# Substitutions in a minibinder against fibroblast growth factor 6

The target was mouse fibroblast growth factor 6.

Target sequence: SPAGARANGTLLDSRGWGTLLSRSRAGLAGEISGVNWESGYLVGIKRQRRLYCNVGIGFHLQVPPDGRISGTHEENPYSLLEISTVERGVVSLFGVKSALFIAMNSKGRLYTTPSFHDECKFRETLLPNNYNAYESDLYRGTYIALSKYGRVKRGSKVSPIMTVTHFLPRI

Starting binder sequence: MSNEEIYDRLLRRFMILRRIFNRLDRLMDRVDDIENAVENIEDRADPGDSRIRRAAARILRRLDRIEDRIESYMDDVHEIMKILLDLMAQL

This is the structural model for those sequences.
């Protein structure tokens, strides 16, 4: 009957409502990032990672084909990023499947672009909790962030003290 | 009323609230689109054309306040949804 149709994890969007309903396997699988400290010394080195942000139900940063950056609870193809060291302590973030760079404009708005340029540069800082913060290299003081709903937060409204700016690179 | 009937009623309310939350999220997308359009107009304006730049700034400040209000409503809906989930888990 229609009244018997219950929500489960397979019926809910990437915002994770099905996970909230089930609760049984909402666990967050984390992998220790073993080599983040070497990023600043390995200019030109590329690595493929998913960036995990531990807010809400836990989200991986994703770059879909329409360019609307967001967080997803499930590891889907659009959450795989190529992280390239472009200068000491500075990286680019490239959506492997969508072929789009993550960029930050002067107003702290995150956007995507198919071509690399200076707004695609982010300072990658290792934090005491072993997560990274990603600060615009060009517009210091603005950070990549996800809300507890998996929505991008304006980079100028956040700071590296806030967990919304903390990302753990995972394989 | 049985626990199964109570559970079903709570689930129906949760699903309604989920729909409302998703509509608020899509409204945030519309505000983002408007902000982008205003920023593009501002970027194309002559640097000395202060009327267009001042108008863009006023619009962007108002849109920022609208975003804050929508996010506040999303927070309220989300809290009620959490309460419903907690009640359902006890059945």
């Amino acid at each position: 009957s229609p009244a018997g149709a219950r929500a489960n994890g397979t019926l809910l969007d990437s915002r994770g409502w099905g996970t909230l309903l089930s609760r049984s396997r909402a666990g967050l699988a984390g992998e220790i990032s073993g080599v983040n400290w070497e990023s600043g010394y390995l200019v030109g080195i590329k690595r493929q990672r998913r960036l995990y942000c531990n807010v809400g139900i836990g989200f991986h940063l994703q770059v879909p084909p329409d360019g609307r950056i967001s967080g997803t609870h499930e590891e889907n193809p659009y959450s795989l990023l190529e992280i390239s060291t472009v200068e000491r302590g500075v990286v680019s973030l490239f959506g492997v499947k969508s072929a789009l760079f993550i960029a930050m404009n002067s107003k702290g708005r995150l956007y995507t672009t198919p071509s690399f340029h200076d707004e695609c540069k982010f300072r990658e800082t290792l934090l005491p909790n072993n997560y990274n913060a990603y600060e615009s290299d060009l517009y210091r003081g603005t950070y990549i962030a996800l809300s507890k709903y998996g929505r991008v937060k304006r980079g100028s409204k956040v700071s590296p003290i806030m967990t919304v700016t903390h990302f753990l690179p995972r394989i | 009323m049985s626990n199964e009937e109570i559970y079903d009623r709570l689930l129906r309310r949760f699903m309604i609230l989920r729909r409302i939350f998703n509509r608020l999220d899509r409204l945030m997308d519309r505000v983002d689109d408007i902000e982008n359009a205003v920023e593009n107009i501002e970027d194309r304006a002559d640097p000395g054309d202060s009327r267009i730049r001042r108008a863009a700034a006023r619009i962007l400040r108002r849109l920022d306040r609208i975003e804050d209000r929508i996010e506040s409503y999303m927070d309220d809906v989300h809290e009620i949804m959490k309460i419903l989930l907690d009640l359902m888990a006890q059945l």

Every structure and effect on binding described here came from computation rather than experiment.

## M28Q/D29Q/N36D

In the starting binder, M28 lay against target R151, D29 formed a salt bridge with it and touched target R68, and N36 grazed target R109. M28Q/D29Q/N36D was expected to weaken binding and was discarded. Both glutamines hydrogen-bonded to R151, and D36 paired with R109. Lost salt bridges from binder D29, D33 and E35 may have outweighed these gains.

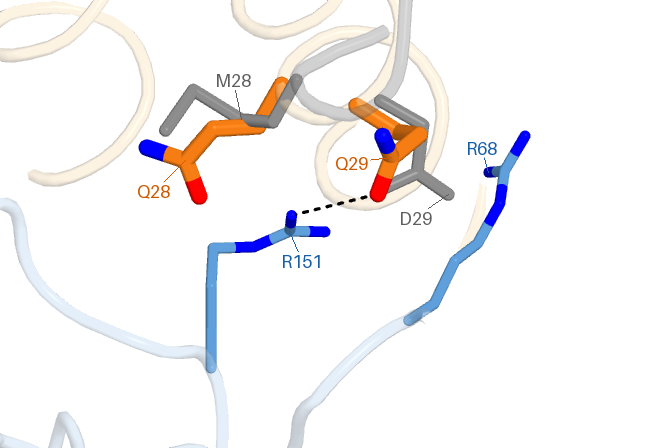
D29Q and M28Q beside target R68 and R151, with old side chains gray, new ones orange and target residues blue. The close-ups each come from a single predicted structure, whose polar contacts are dashed; a bond that most other predictions lack is treated as absent in the text.

## M28L/E42Q

Binder M28 rested on target R151, while E42 paired with target K107. According to the structural model, M28L/E42Q left binding essentially unaffected, so the parent sequence stood. In a shifted pose, leucine still touched R151 and glutamine hydrogen-bonded to K107, suggesting that both were adequate replacements.

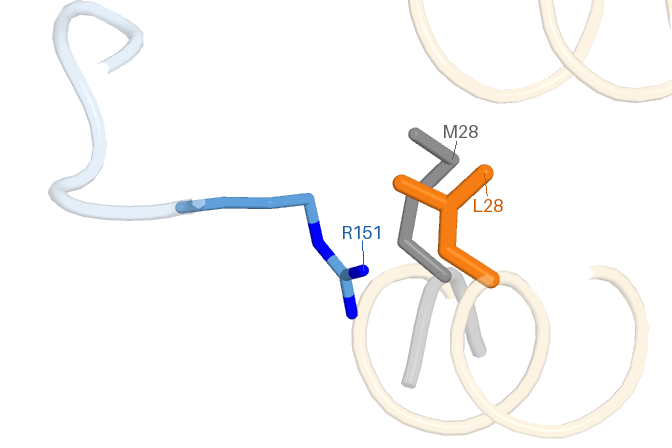
M28L beside target R151.

## E35Q/K82M

Binder E35 formed salt bridges with target R109 and R154, whereas K82 had no stable partner. With E35Q/K82M, engagement with the target was predicted to be enhanced, and this variant became the parent sequence. Q35 lay against R109 and hydrogen-bonded to it, while M82 made no lasting contact. These contacts did not explain the gain, and neither substitution was tested alone.

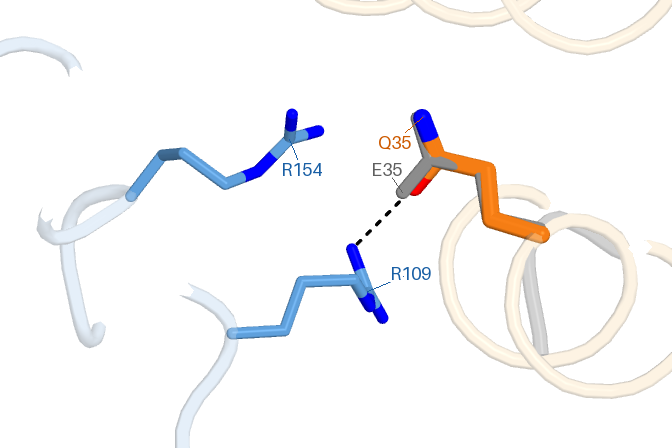
E35Q beside target R109 and R154.

## E39T/D75W

Binder E39 contacted target N105, K107 and R109, and D75 hydrogen-bonded to target Y149. E39T/D75W was expected to weaken binding greatly and was rejected. The variant could not be placed reliably on the target. Removing acids that faced a basic surface, or adding a bulky tryptophan, could have been responsible.

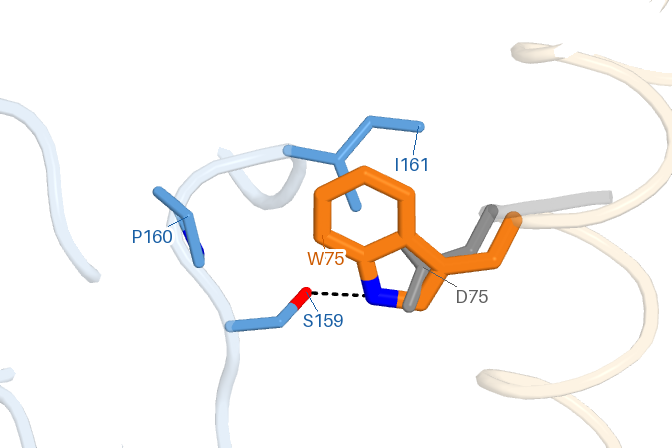
D75W with target S159, P160 and I161, the parent binder overlaid on the new pose.

## M28L/S72G

Binder M28 touched target R151, but S72 had no consistent contact. In the structural model, M28L/S72G left binding about the same and was not kept. Leucine maintained the R151 contact. The pose shifted and binder D29, D64 and E71 lost salt bridges to target R68, K157 and K153, respectively, suggesting that these pairs were dispensable.

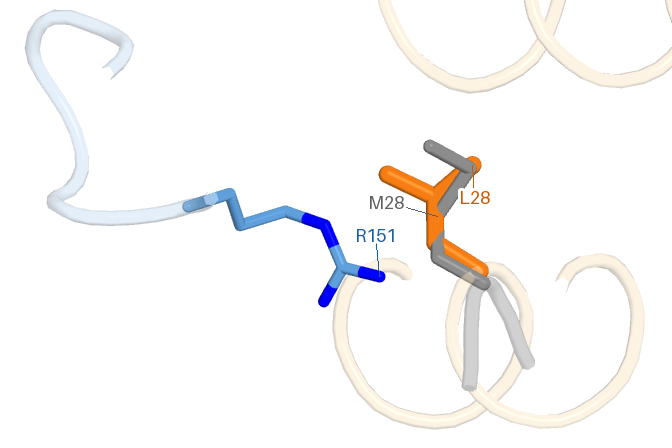
M28L beside target R151.

## M28E/M74V

Binder M28 and M74 leaned on target R151 and Y149, respectively. M28E/M74V was predicted to impair engagement and was dropped. E28 gained a salt bridge to R151 and V74 still touched Y149, but the binder shifted, losing charge pairs with target R68 and K153. Another acid may have been unfavorable among binder D25, D29 and D32, although the smaller valine could also have mattered.

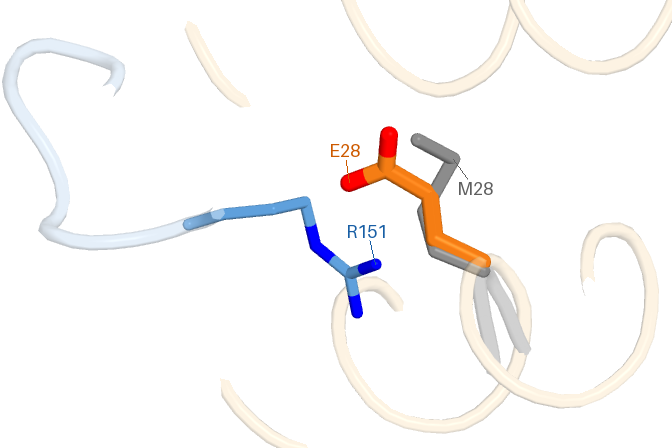
M28E beside target R151, the parent binder overlaid on the new pose.

## M15E/D29T

Binder M15 had no regular partner, while D29 paired with target R68 and R151. M15E/D29T was expected to leave binding much as it was, and the parent sequence remained. E15 stayed unengaged, and T29 hydrogen-bonded to R151. Position 29 apparently did not require a charge.

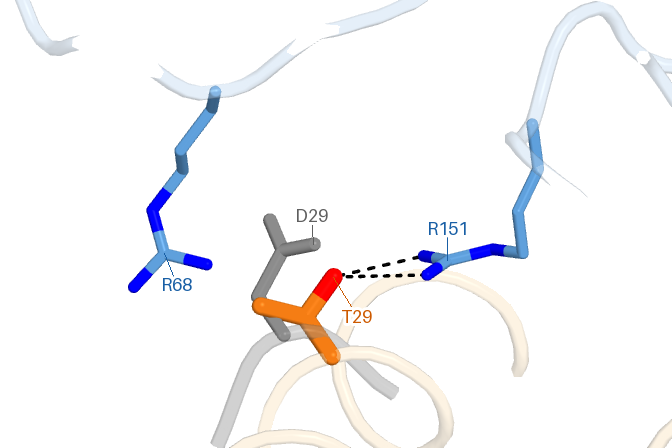
D29T beside target R68 and R151.

## M28Q/E42Y

Binder M28 lay along target R151, and E42 formed a salt bridge with target K107. According to the model, M28Q/E42Y decreased binding, and it was discarded. Q28 only brushed R151, Y42 found no stable partner, and binder D33 lost its bridge to target R68. Poorer contact at either substituted site could have explained the decline.

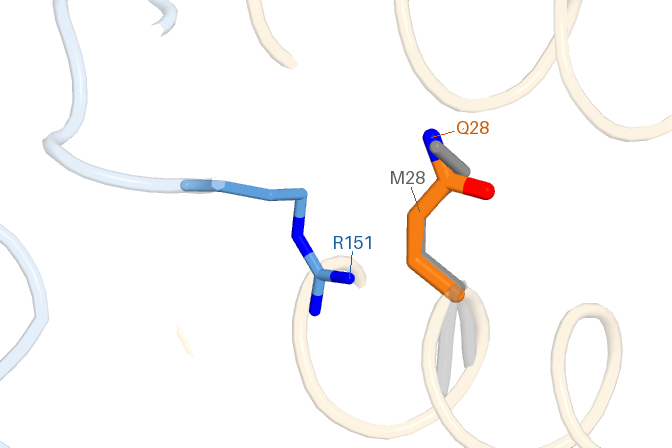
M28Q beside target R151, the parent binder overlaid on the new pose.

## D32E/E71Q

Binder D32 and E71 paired with target R151 and K153, respectively. With D32E/E71Q, predicted engagement was severely impaired, and the variant was rejected. The binder adopted a different pose, with E32 bridging target R109 and R154, and Q71 meeting target A7, N8 and G9. This arrangement probably compensated poorly for the original one.

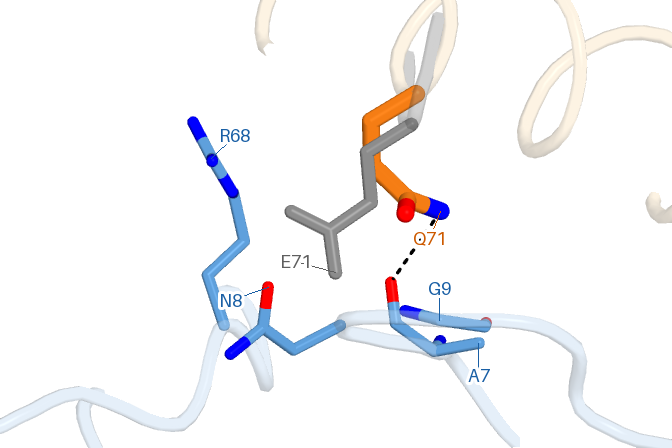
E71Q with target A7, N8, G9 and R68, the parent binder overlaid on the new pose.

## M28L/D29T

Binder M28 and D29 both contacted target R151, and D29 also reached target R68. M28L/D29T was expected to leave binding roughly unchanged and was not retained. L28 rested on R151 and T29 hydrogen-bonded to it. This seemingly sufficed, even though binder E71 lost its bridge to target K153 and M74 parted from target Y149.

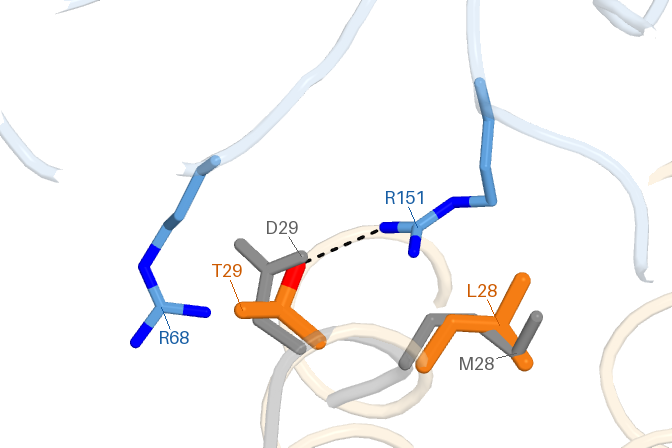
D29T and M28L beside target R68 and R151.

## M28Q/Q35E/E39T

Binder M28 touched target R151, Q35 hydrogen-bonded to target R109, and E39 met target N105, K107 and R109. The model indicated that M28Q/Q35E/E39T probably decreased binding, so the parent sequence stood. Q28 still touched R151 and E35 paired with R109, but T39 was disengaged, and binder E42 lost its K107 bridge in the shifted pose. Losing contact around K107 was one plausible cause.

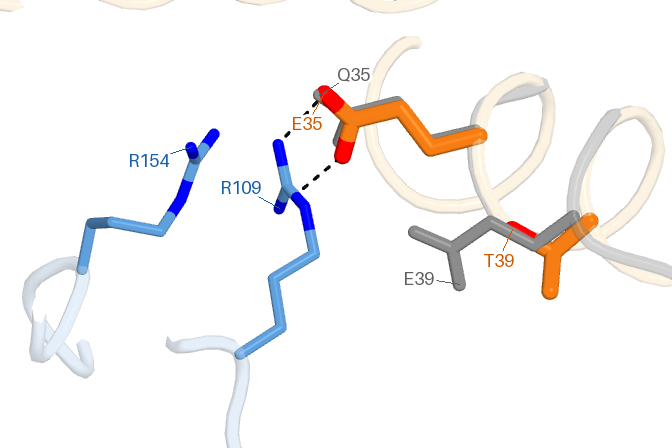
Q35E and E39T beside target R109 and R154, the parent binder overlaid on the new pose.

## R9M/D29T/N36I

Binder R9 had no persistent contact, D29 paired with target R68 and R151, and N36 hydrogen-bonded to target R109. R9M/D29T/N36I was predicted to enhance engagement slightly and became the parent sequence. T29 hydrogen-bonded to R151, I36 lay against R109, and M9 remained unengaged. Because earlier D29T variants were neutral, the gain may have come from isoleucine's nonpolar contact or from removing a positive charge against a basic target.

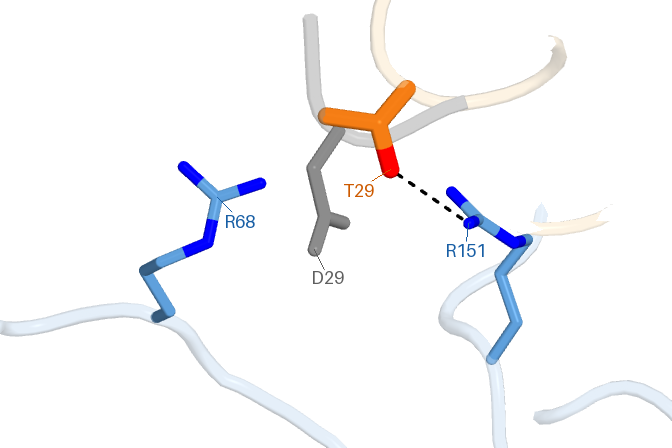
D29T beside target R68 and R151.

## E39D/D75I

Binder E39 touched target K107 and paired with R109, while D75 paired with target K148 and hydrogen-bonded to Y149. E39D/D75I was expected to weaken binding sharply and was discarded. D39 bridged K107 and R109, but binder Q35 and I36 lost interactions with R109. I75 touched Y149 without any polar bonds. Either losing the acid at position 75 or shortening the one at 39 could have been costly.

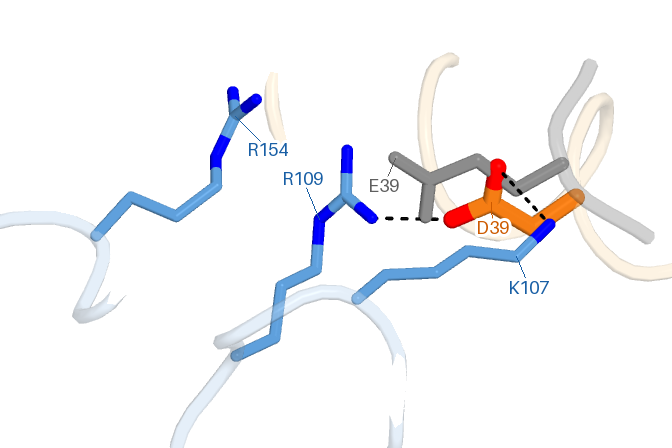
E39D beside target K107, R109 and R154.

## D32E/H78S

Binder D32 paired with target R151, and H78 rested on target Y149. According to the structural model, D32E/H78S increased binding, and it was carried forward. E32 kept the salt bridge, while S78 hydrogen-bonded to Y149 and also touched target W17. The small hydroxyl side chain may have suited this aromatic patch, though its effect was not isolated. D32E was tolerated here, suggesting that the D32E/E71Q result involved E71Q or the different parent sequence.

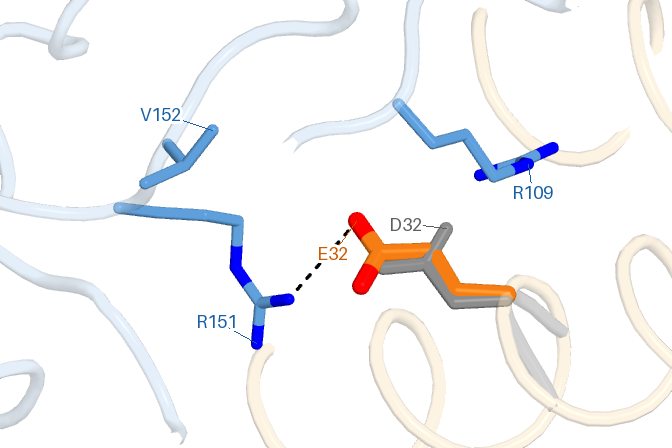
D32E beside target R109, R151 and V152, the parent binder overlaid on the new pose.

## I16E/S72G

Neither I16 nor S72 of the binder consistently touched the target. With I16E/S72G, engagement was predicted to be preserved, and the parent sequence stayed. Neither new residue made a lasting contact, which probably explained the neutral result.

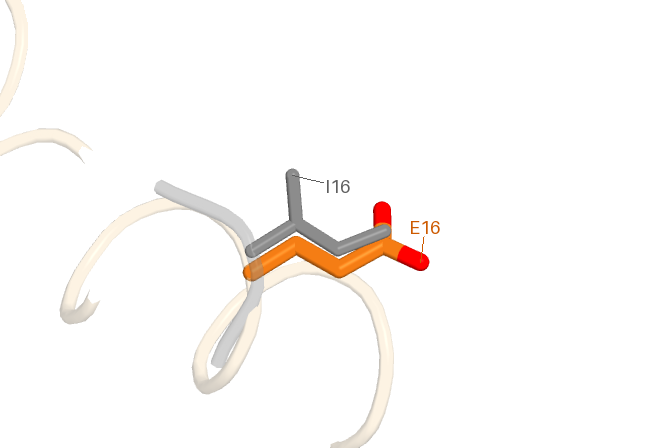
I16E, with no target residue close enough to show.

## The final design

The best design carried R9M/D29T/D32E/E35Q/N36I/H78S/K82M. Its predicted binding was far better than that of the starting binder, with moderate confidence in the modelled interface.

Final binder sequence: MSNEEIYDMLLRRFMILRRIFNRLDRLMTRVEDIQIAVENIEDRADPGDSRIRRAAARILRRLDRIEDRIESYMDDVSEIMMILLDLMAQL

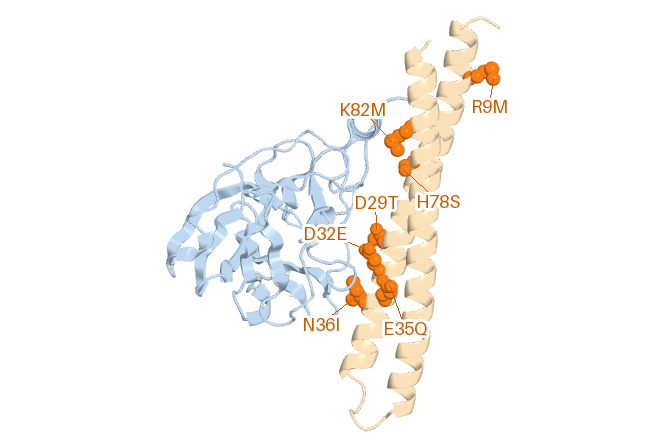
The final complex, with the target pale blue, the binder pale orange and side chains that differ from the start as orange spheres.

The predictions favored an acidic binder face against the target's basic surface. In the final model, binder D25 and E32 paired with target R151, E39 with R109 and R154, and E42 and D43 with K107. On the second helix, binder D64 paired with target R154, E67 and D68 with K157, E71 with K153, and D75 with K148.

Not every position needed a charge. Near target R151, methionine or leucine suited binder position 28, and threonine sufficed at 29. Near target R109, the favored variants carried glutamine at 35 and isoleucine at 36. The target's W17, L20, L21 and Y149 were covered by nonpolar binder residues F14, F21, M74, M81, M82 and L85, alongside the small, polar S78.

The predictions argued against glutamine or glutamate at binder position 28, shorter side chains at 39, tyrosine at 42, glutamine at 71 and bulky hydrophobic residues at 75, although each was tested only alongside other substitutions.